# Mutating a nanobody against an ImmA/IrrE family metallo-endopeptidase

The target, an ImmA/IrrE family metallo-endopeptidase from Bacillaceae: MSELKFTVGSNVYNVVEIDGLMRKYDLYGQVTYSDCRIEIEPSLGATRKTNVIIHELLHACLFEAGYDDQDEELVRRLGNVVTQVIGDNLATFDKLLEMEESE

The starting binder, a 125-residue nanobody: EVQLVESGGGLVQPGGSLTLSCAASGFTSDYIGMAWYRQAPGKKRELVAGILDSGSTKYMDSVKGRFTISRDNAKNSVYLQMNSLRAEDTAVYYCATDEPRRSSSGGYTGPRALWGQGTLVTVSS

Predicted complex (target, then binder):
């Protein structure tokens, strides 16, 4: 797996594959805030990995924004839509960020 | 159930030192990261330092070289040695852990952040 990382607030969260998340904990993925890691089950298909990483990234965003007690159903529903928005609008995000960089 | 109790806060002059302690009990997790956070009034909570079971450590840039996190696994305790204290270090300091939990929601869950009650550190003349 390539070295994926996300800057969230003042912290850098690393994506790490952890064998046994599904077998041992029945989890596709998990964010750890004290270690700034997004852990992911390596046996997941690519589409599921992307969705899970975005889901855990949303948890990191909420935590860094000060929300310690997060609604998992909200994050799951929001994560599905955010994954689609990011995937379908990459060119638009590029244009938006170019406007910010150019003055 | 995990419980965290901080101690060691107080009033100290600039340039002074304090040692914070966090006693943890009730660990049932296979995976434990422990950390110190701080929050000053009107400011965002910050990760100050973290330590893994392996002993690997992490520090925010502004405290590197001044603060040292350590743990005593036999006592289930984590310490933060704070040296060369500055006014901007004034905050409530919290010990925290990320406790993994099992989920039946299709394999998705965020970890719970478990916090102690906090200990106040005031750096003032």
């Amino acid at each position: 797996m390539s070295e994926l990382k996300f800057t969230v607030g003042s912290n850098v969260y690393n994506v790490v594959e952890i064998d046994g998340l599904m077998r041992k904990y029945d989890l596709y993925g998990q964010v750890t805030y004290s270690d700034c890691r997004i852990e992911i089950e390596p046996s997941l298909g690519a589409t599921r990995k992307t969705n899970v990483i975005i889901h855990e990234l949303l948890h990191a965003c909420l935590f860094e924004a000060g929300y310690d007690d997060q609604d998992e159903e909200l994050v799951r529903r929001l994560g599905n839509v955010v994954t689609q928005v990011i995937g379908d609008n990459l060119a638009t995000f590029d244009k938006l960020l170019e406007m910010e960089e150019s003055e | 159930e995990v419980q965290l109790v901080e101690s060691g806060g107080g009033l100290v002059q600039p340039g002074g030192s304090l040692t914070l302690s966090c006693a943890a009990s009730g660990f049932t997790s296979d995976y434990i990261g422990m950390a110190w956070y701080r929050q000053a009034p009107g400011k965002k909570r910050e990760l100050v330092a973290g330590i893994l079971d392996s002993g690997s450590t992490k520090y925010m840039d502004s405290v590197k070289g001044r603060f040292t996190i350590s743990r005593d696994n036999a006592k289930n305790s984590v310490y933060l040695q704070m040296n060369s204290l500055r006014a901007e270090d004034t905050a409530v300091y919290y010990c925290a852990t990320d406790e993994p939990r099992r989920s039946s929601s299709g394999g998705y869950t965020g970890p719970r952040a478990l916090w102690g009650q906090g200990t106040l550190v005031t750096v003032s003349s």

Numbering runs sequentially along each chain, without an antibody scheme. The site includes a target strand, Q30 to T32, and the following loop, Y33 to D35, which binder D98 in CDR3 engages through hydrogen bonds. Binder framework residues Y37, R45 and W115 gather around the target's helical F63 and nearby acidic D68, while binder residues 106 to 109 reach toward target L27 and Y28.

All structures and effects on binding here are computed by a structure prediction model, not measured. Each round mutates the running best, initially the starting binder.

## Round 1: A113→I

The model says A113→I strengthens the interface. In CDR3, alanine only grazes target Y33 and F63, whereas isoleucine rests against both, probably because its larger hydrocarbon side chain better fills the space beside these aromatic rings. Binder K58 also gains a hydrogen bond to the backbone of target D35. The mutation is carried forward.

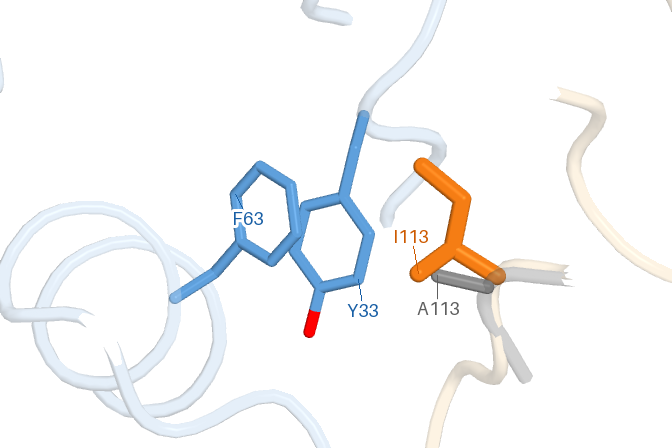
A113→I beside target Y33 and F63, with the old side chain gray, the new one orange and target residues blue. Here and below, any dashes link polar atoms that lie close in one sampled model; the text goes by what most predictions agree on, which may be fewer bonds.

## Round 2: P111→L

After P111→L, the binder is predicted to show a large loss in affinity. The CDR3 proline sits against target V31, Y33 and H59. The leucine variant cannot be placed reliably, so its contacts offer no explanation, and it is set aside.

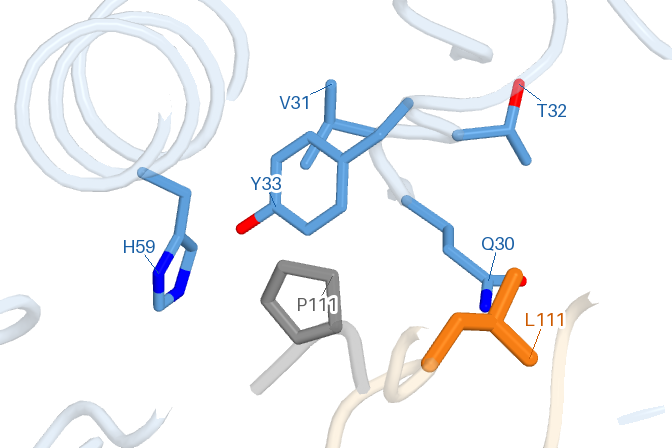
P111→L laid onto the earlier pose, with target Q30 to Y33 and H59.

## Round 3: T109→A

Carrying T109→A, the binder forms a modelled interaction that roughly matches that of the running best. In CDR3, threonine touches target L27 and Q30, and its backbone hydrogen-bonds to target E72. Alanine instead makes a backbone hydrogen bond to Q30, suggesting that the threonine side chain adds little here. Without a gain, T109 stays.

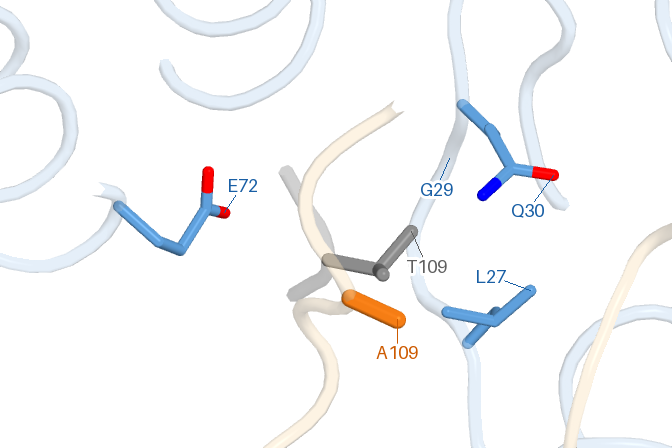
T109→A with target L27, G29, Q30 and E72.

## Round 4: G107→Y

As I read the prediction, G107→Y is a loss for binding. This CDR3 glycine shares a backbone hydrogen bond with target Y28, while tyrosine finds no lasting partner. Binder Y108 and T109 also lose touch with target R76 and Q30, respectively, so the bulky ring may unsettle its neighbours. The mutation is dropped.

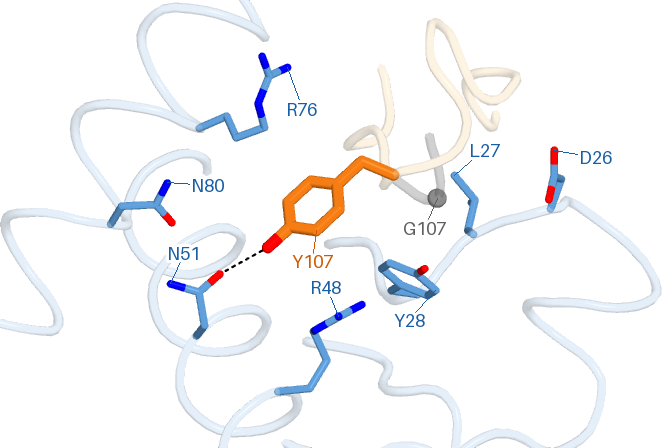
G107→Y with target residues including L27, Y28 and R76.

## Round 5: D98→E/R102→S

Predicted binding with D98→E/R102→S worsens sharply. Binder D98 touches target T32 and hydrogen-bonds to the Y33 and S34 backbone and the S34 side chain. Binder R102, also in CDR3, merely brushes target Y25 and L27. The variant has no dependable pose, and this round cannot divide the blame. Neither mutation is kept.

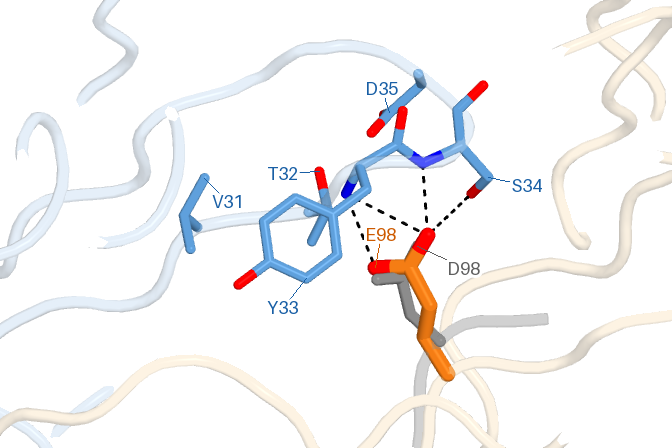
D98→E with target V31 to D35.

## Round 6: D98→E/I113→K

The computed verdict on D98→E/I113→K is greatly reduced binding. One mutation lengthens the acid that engages the target's Y33–S34 backbone; the other puts a charge where isoleucine meets target Y33 and F63. Either could be costly, but the model settles on no pose that would show how. Both are discarded.

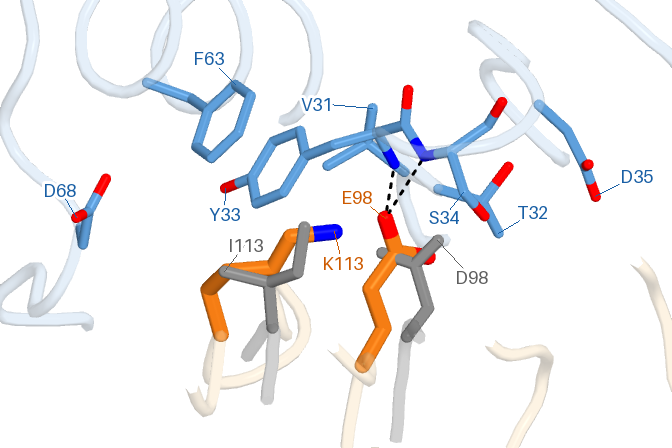
D98→E/I113→K with target V31 to D35, F63 and D68.

## Round 7: G107→Q

The model says G107→Q strengthens the interface. Glutamine gives up glycine's backbone hydrogen bond to target Y28 and makes no consistent contact itself, but the pose shifts. Binder Y108 leaves target Y28, V52 and H55 for L27 and Q30, and binder R101 gains a salt bridge to target D69. The benefit therefore seems indirect, perhaps through a loop arrangement that flexible, polar glutamine favors and tyrosine does not. Q107 joins the running best.

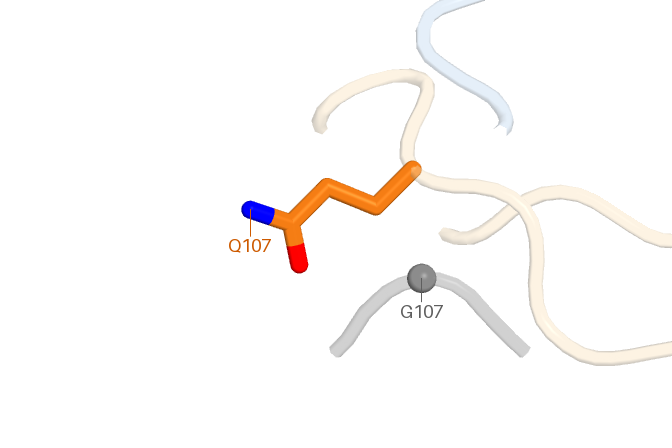
G107→Q, with the old binder laid onto the new pose and no target residue near enough to draw.

## Round 8: E99→K

After E99→K, the binder is expected to lose much of its affinity. Neither side chain at this CDR3 position steadily engages the target, yet the pose moves. Binder I32 meets target T32, while the new R101 and Y108 contacts from round 7 disappear. The charge reversal may act through the loop's shape. The running best is unchanged.

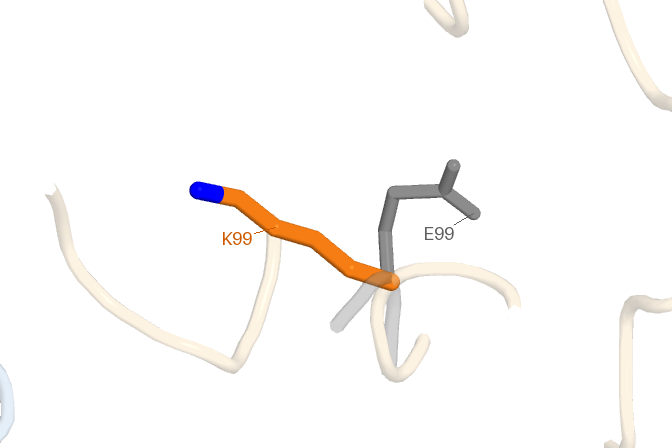
E99→K, with no target residue close enough to show.

## Round 9: L52→W

Carrying L52→W, the binder forms a weaker predicted interaction than the running best. In CDR2, leucine leans on target D35. Tryptophan keeps that contact, adds a hydrogen bond to D35 and reaches target R37, but binder K58 loses its hydrogen bond to the D35 backbone. Accommodating the large ring may cost more than its contacts return. L52 stays.

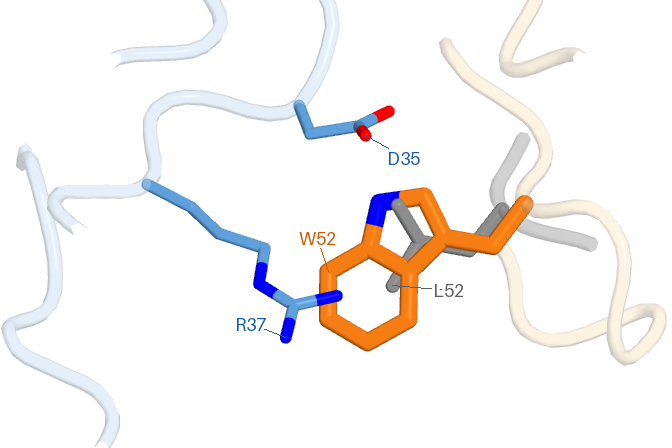
L52→W beside target D35 and R37.

## Round 10: D98→E

Modelled binding with D98→E alone worsens greatly. Glutamate preserves the hydrogen bonds to target Y33 and S34, but the pose changes. Binder K58 loses its bond to target D35, binder R101 its bridge to target D69, and binder P111 its contact with target H59. The extra methylene probably displaces the binder in order to keep the same local bonds. This mutation could by itself account for rounds 5 and 6, and it is rejected.

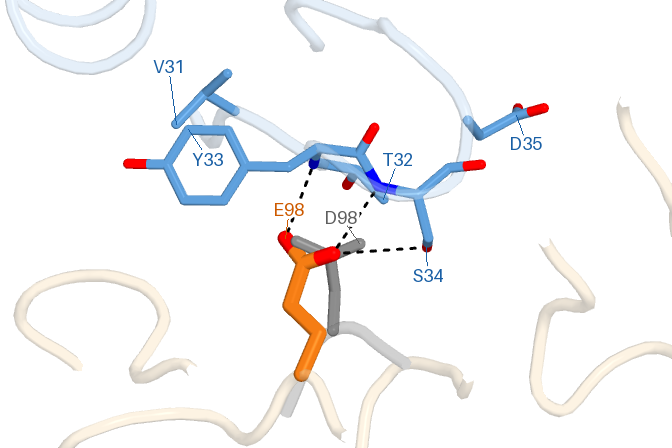
D98→E alongside target V31 to D35.

## Round 11: Y31→E/G110→R

I read Y31→E/G110→R as a predicted loss for binding. Position 31, in CDR1, has no stable target contact before or after. In CDR3, glycine skims target E72, whereas arginine forms a salt bridge with target D69. Binder R101 leaves D69 for target Y25 and E39, binder Y108 loses target L27 and Q30, and binder D98 comes near the like-charged target D35. The arginines may compete for D69, though neither mutation is tested alone. Both are dropped.

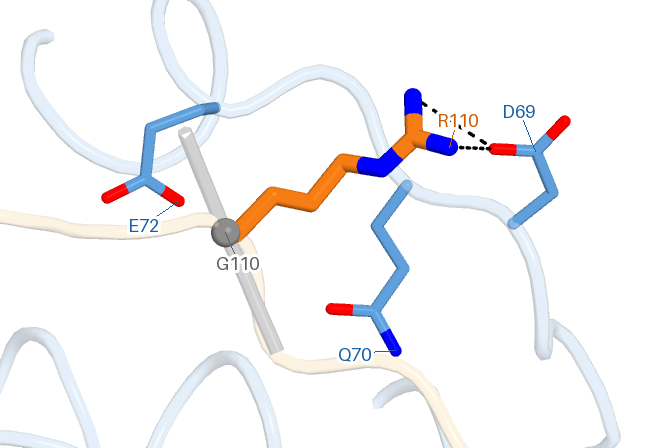
G110→R with target D69, Q70 and E72.

## Round 12: R101→H

The model's verdict on R101→H is much reduced binding. This CDR3 arginine pairs with target D69. Histidine is shorter and mostly uncharged, so it probably serves an acidic partner poorly, although there is no trustworthy pose to confirm this. R101 stays.

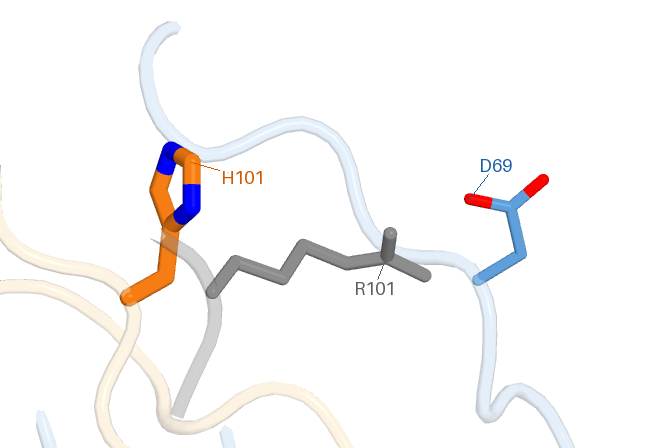
R101→H with target D69.

## Round 13: E99→K/P111→L

The model says E99→K/P111→L strengthens the interface. Position 99 still has no regular partner, while position 111 trades target V31, Y33 and H59 for Q30 and T32. In the shifted pose, the framework engages further: binder Y37 hydrogen-bonds to the backbone of target Y33, and binder L47 touches target D35 and bonds through its backbone to target N11. Binder R101 loses its bridge to target D69, and binder Y108 its packing against target Q30.

Each mutation alone was a large predicted loss, so context matters. Comparison with round 8 shows that leucine rescues the K99 design. Whether lysine helps in return is unclear, because round 2 also lacked Q107. Both are carried forward.

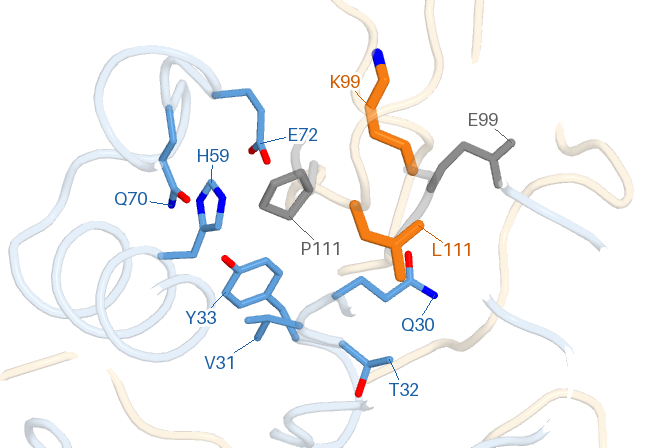
E99→K/P111→L with target Q30 to Y33, H59, Q70 and E72.

## Round 14: G33→Q/D98→G

After G33→Q/D98→G, predicted affinity falls far below that of the running best. Glycine at 98 removes the carboxylate that bonds to target Y33 and S34, while glutamine adds bulk where binder G33, in CDR1, just reaches S34. Either could disrupt this patch, and no reliable pose emerges. Neither is kept.

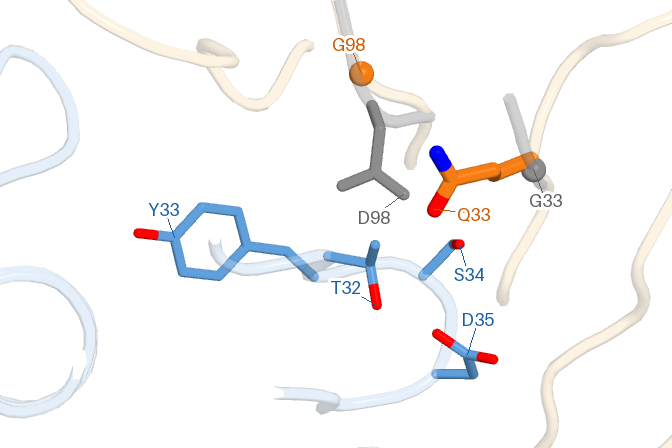
G33→Q/D98→G laid onto the earlier pose, with target T32 to D35.

## Round 15: L52→P/R112→Q

Carrying L52→P/R112→Q, the binder forms a weaker computed interaction than the running best. Proline retains little of leucine's contact with target D35, and binder K58 loses a hydrogen bond to the backbone of target C36, although binder W115 gains contact with target D68. In CDR3, position 112 only grazes target Y33, D68 and D69 either way. A disturbed CDR2 and less positive charge near those acids are both plausible causes. The pair is discarded.

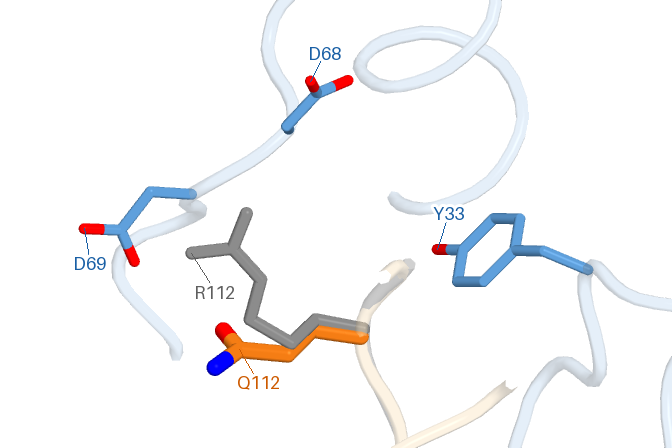
R112→Q with target Y33, D68 and D69.

## Round 16: D98→E/L111→P

Predicted binding with D98→E/L111→P worsens steeply. Glutamate again keeps aspartate's local bonds, and proline returns from target Q30 and T32 to V31 and Y33. The pose moves, erasing the Y37 and L47 gains of round 13, though binder K58 and W115 settle against target C36 and D68, respectively. The variant combines the unfavorable changes of rounds 8 and 10, so both may contribute. It is dropped.

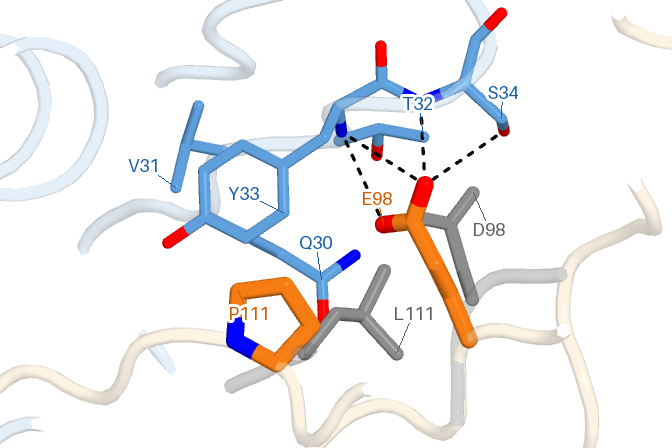
D98→E/L111→P with target Q30 to S34.

## The final design

The overall best comes from round 13 and carries E99→K/G107→Q/P111→L/A113→I. It is predicted to bind far better than the start, with a confidently modelled interface.

Its sequence: EVQLVESGGGLVQPGGSLTLSCAASGFTSDYIGMAWYRQAPGKKRELVAGILDSGSTKYMDSVKGRFTISRDNAKNSVYLQMNSLRAEDTAVYYCATDKPRRSSSGQYTGLRILWGQGTLVTVSS

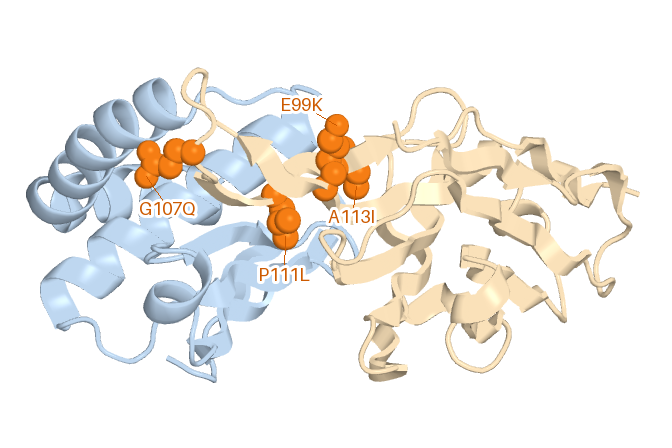
The whole final complex, with the target pale blue, the binder pale orange and side chains that differ from the start as orange spheres.

## What this target wants from a binder

The predictions favor a short acid, aspartate, at binder position 98 to hydrogen-bond with target Y33 and S34. They also favor hydrophobic side chains around target F63, supplied by binder I113, Y37 and W115, with binder R45 pairing with target D68. Near target D35, they prefer a moderately sized leucine at 52 and undisturbed backbone contacts from binder K58.

Elsewhere in CDR3, the preferred design has a long, positive arginine at 101, which ends up engaging target H59 and E72, and glutamine at 107, apparently for loop shape. Leucine at 111 suits target Q30 and T32, but is favored only in the design that also carries K99 and Q107.

The predictions argue against glutamate at 98, histidine at 101, large aromatics at 52 or 107, and separating K99 from L111. On this target, they do not reliably reward a new local contact when it costs contacts elsewhere.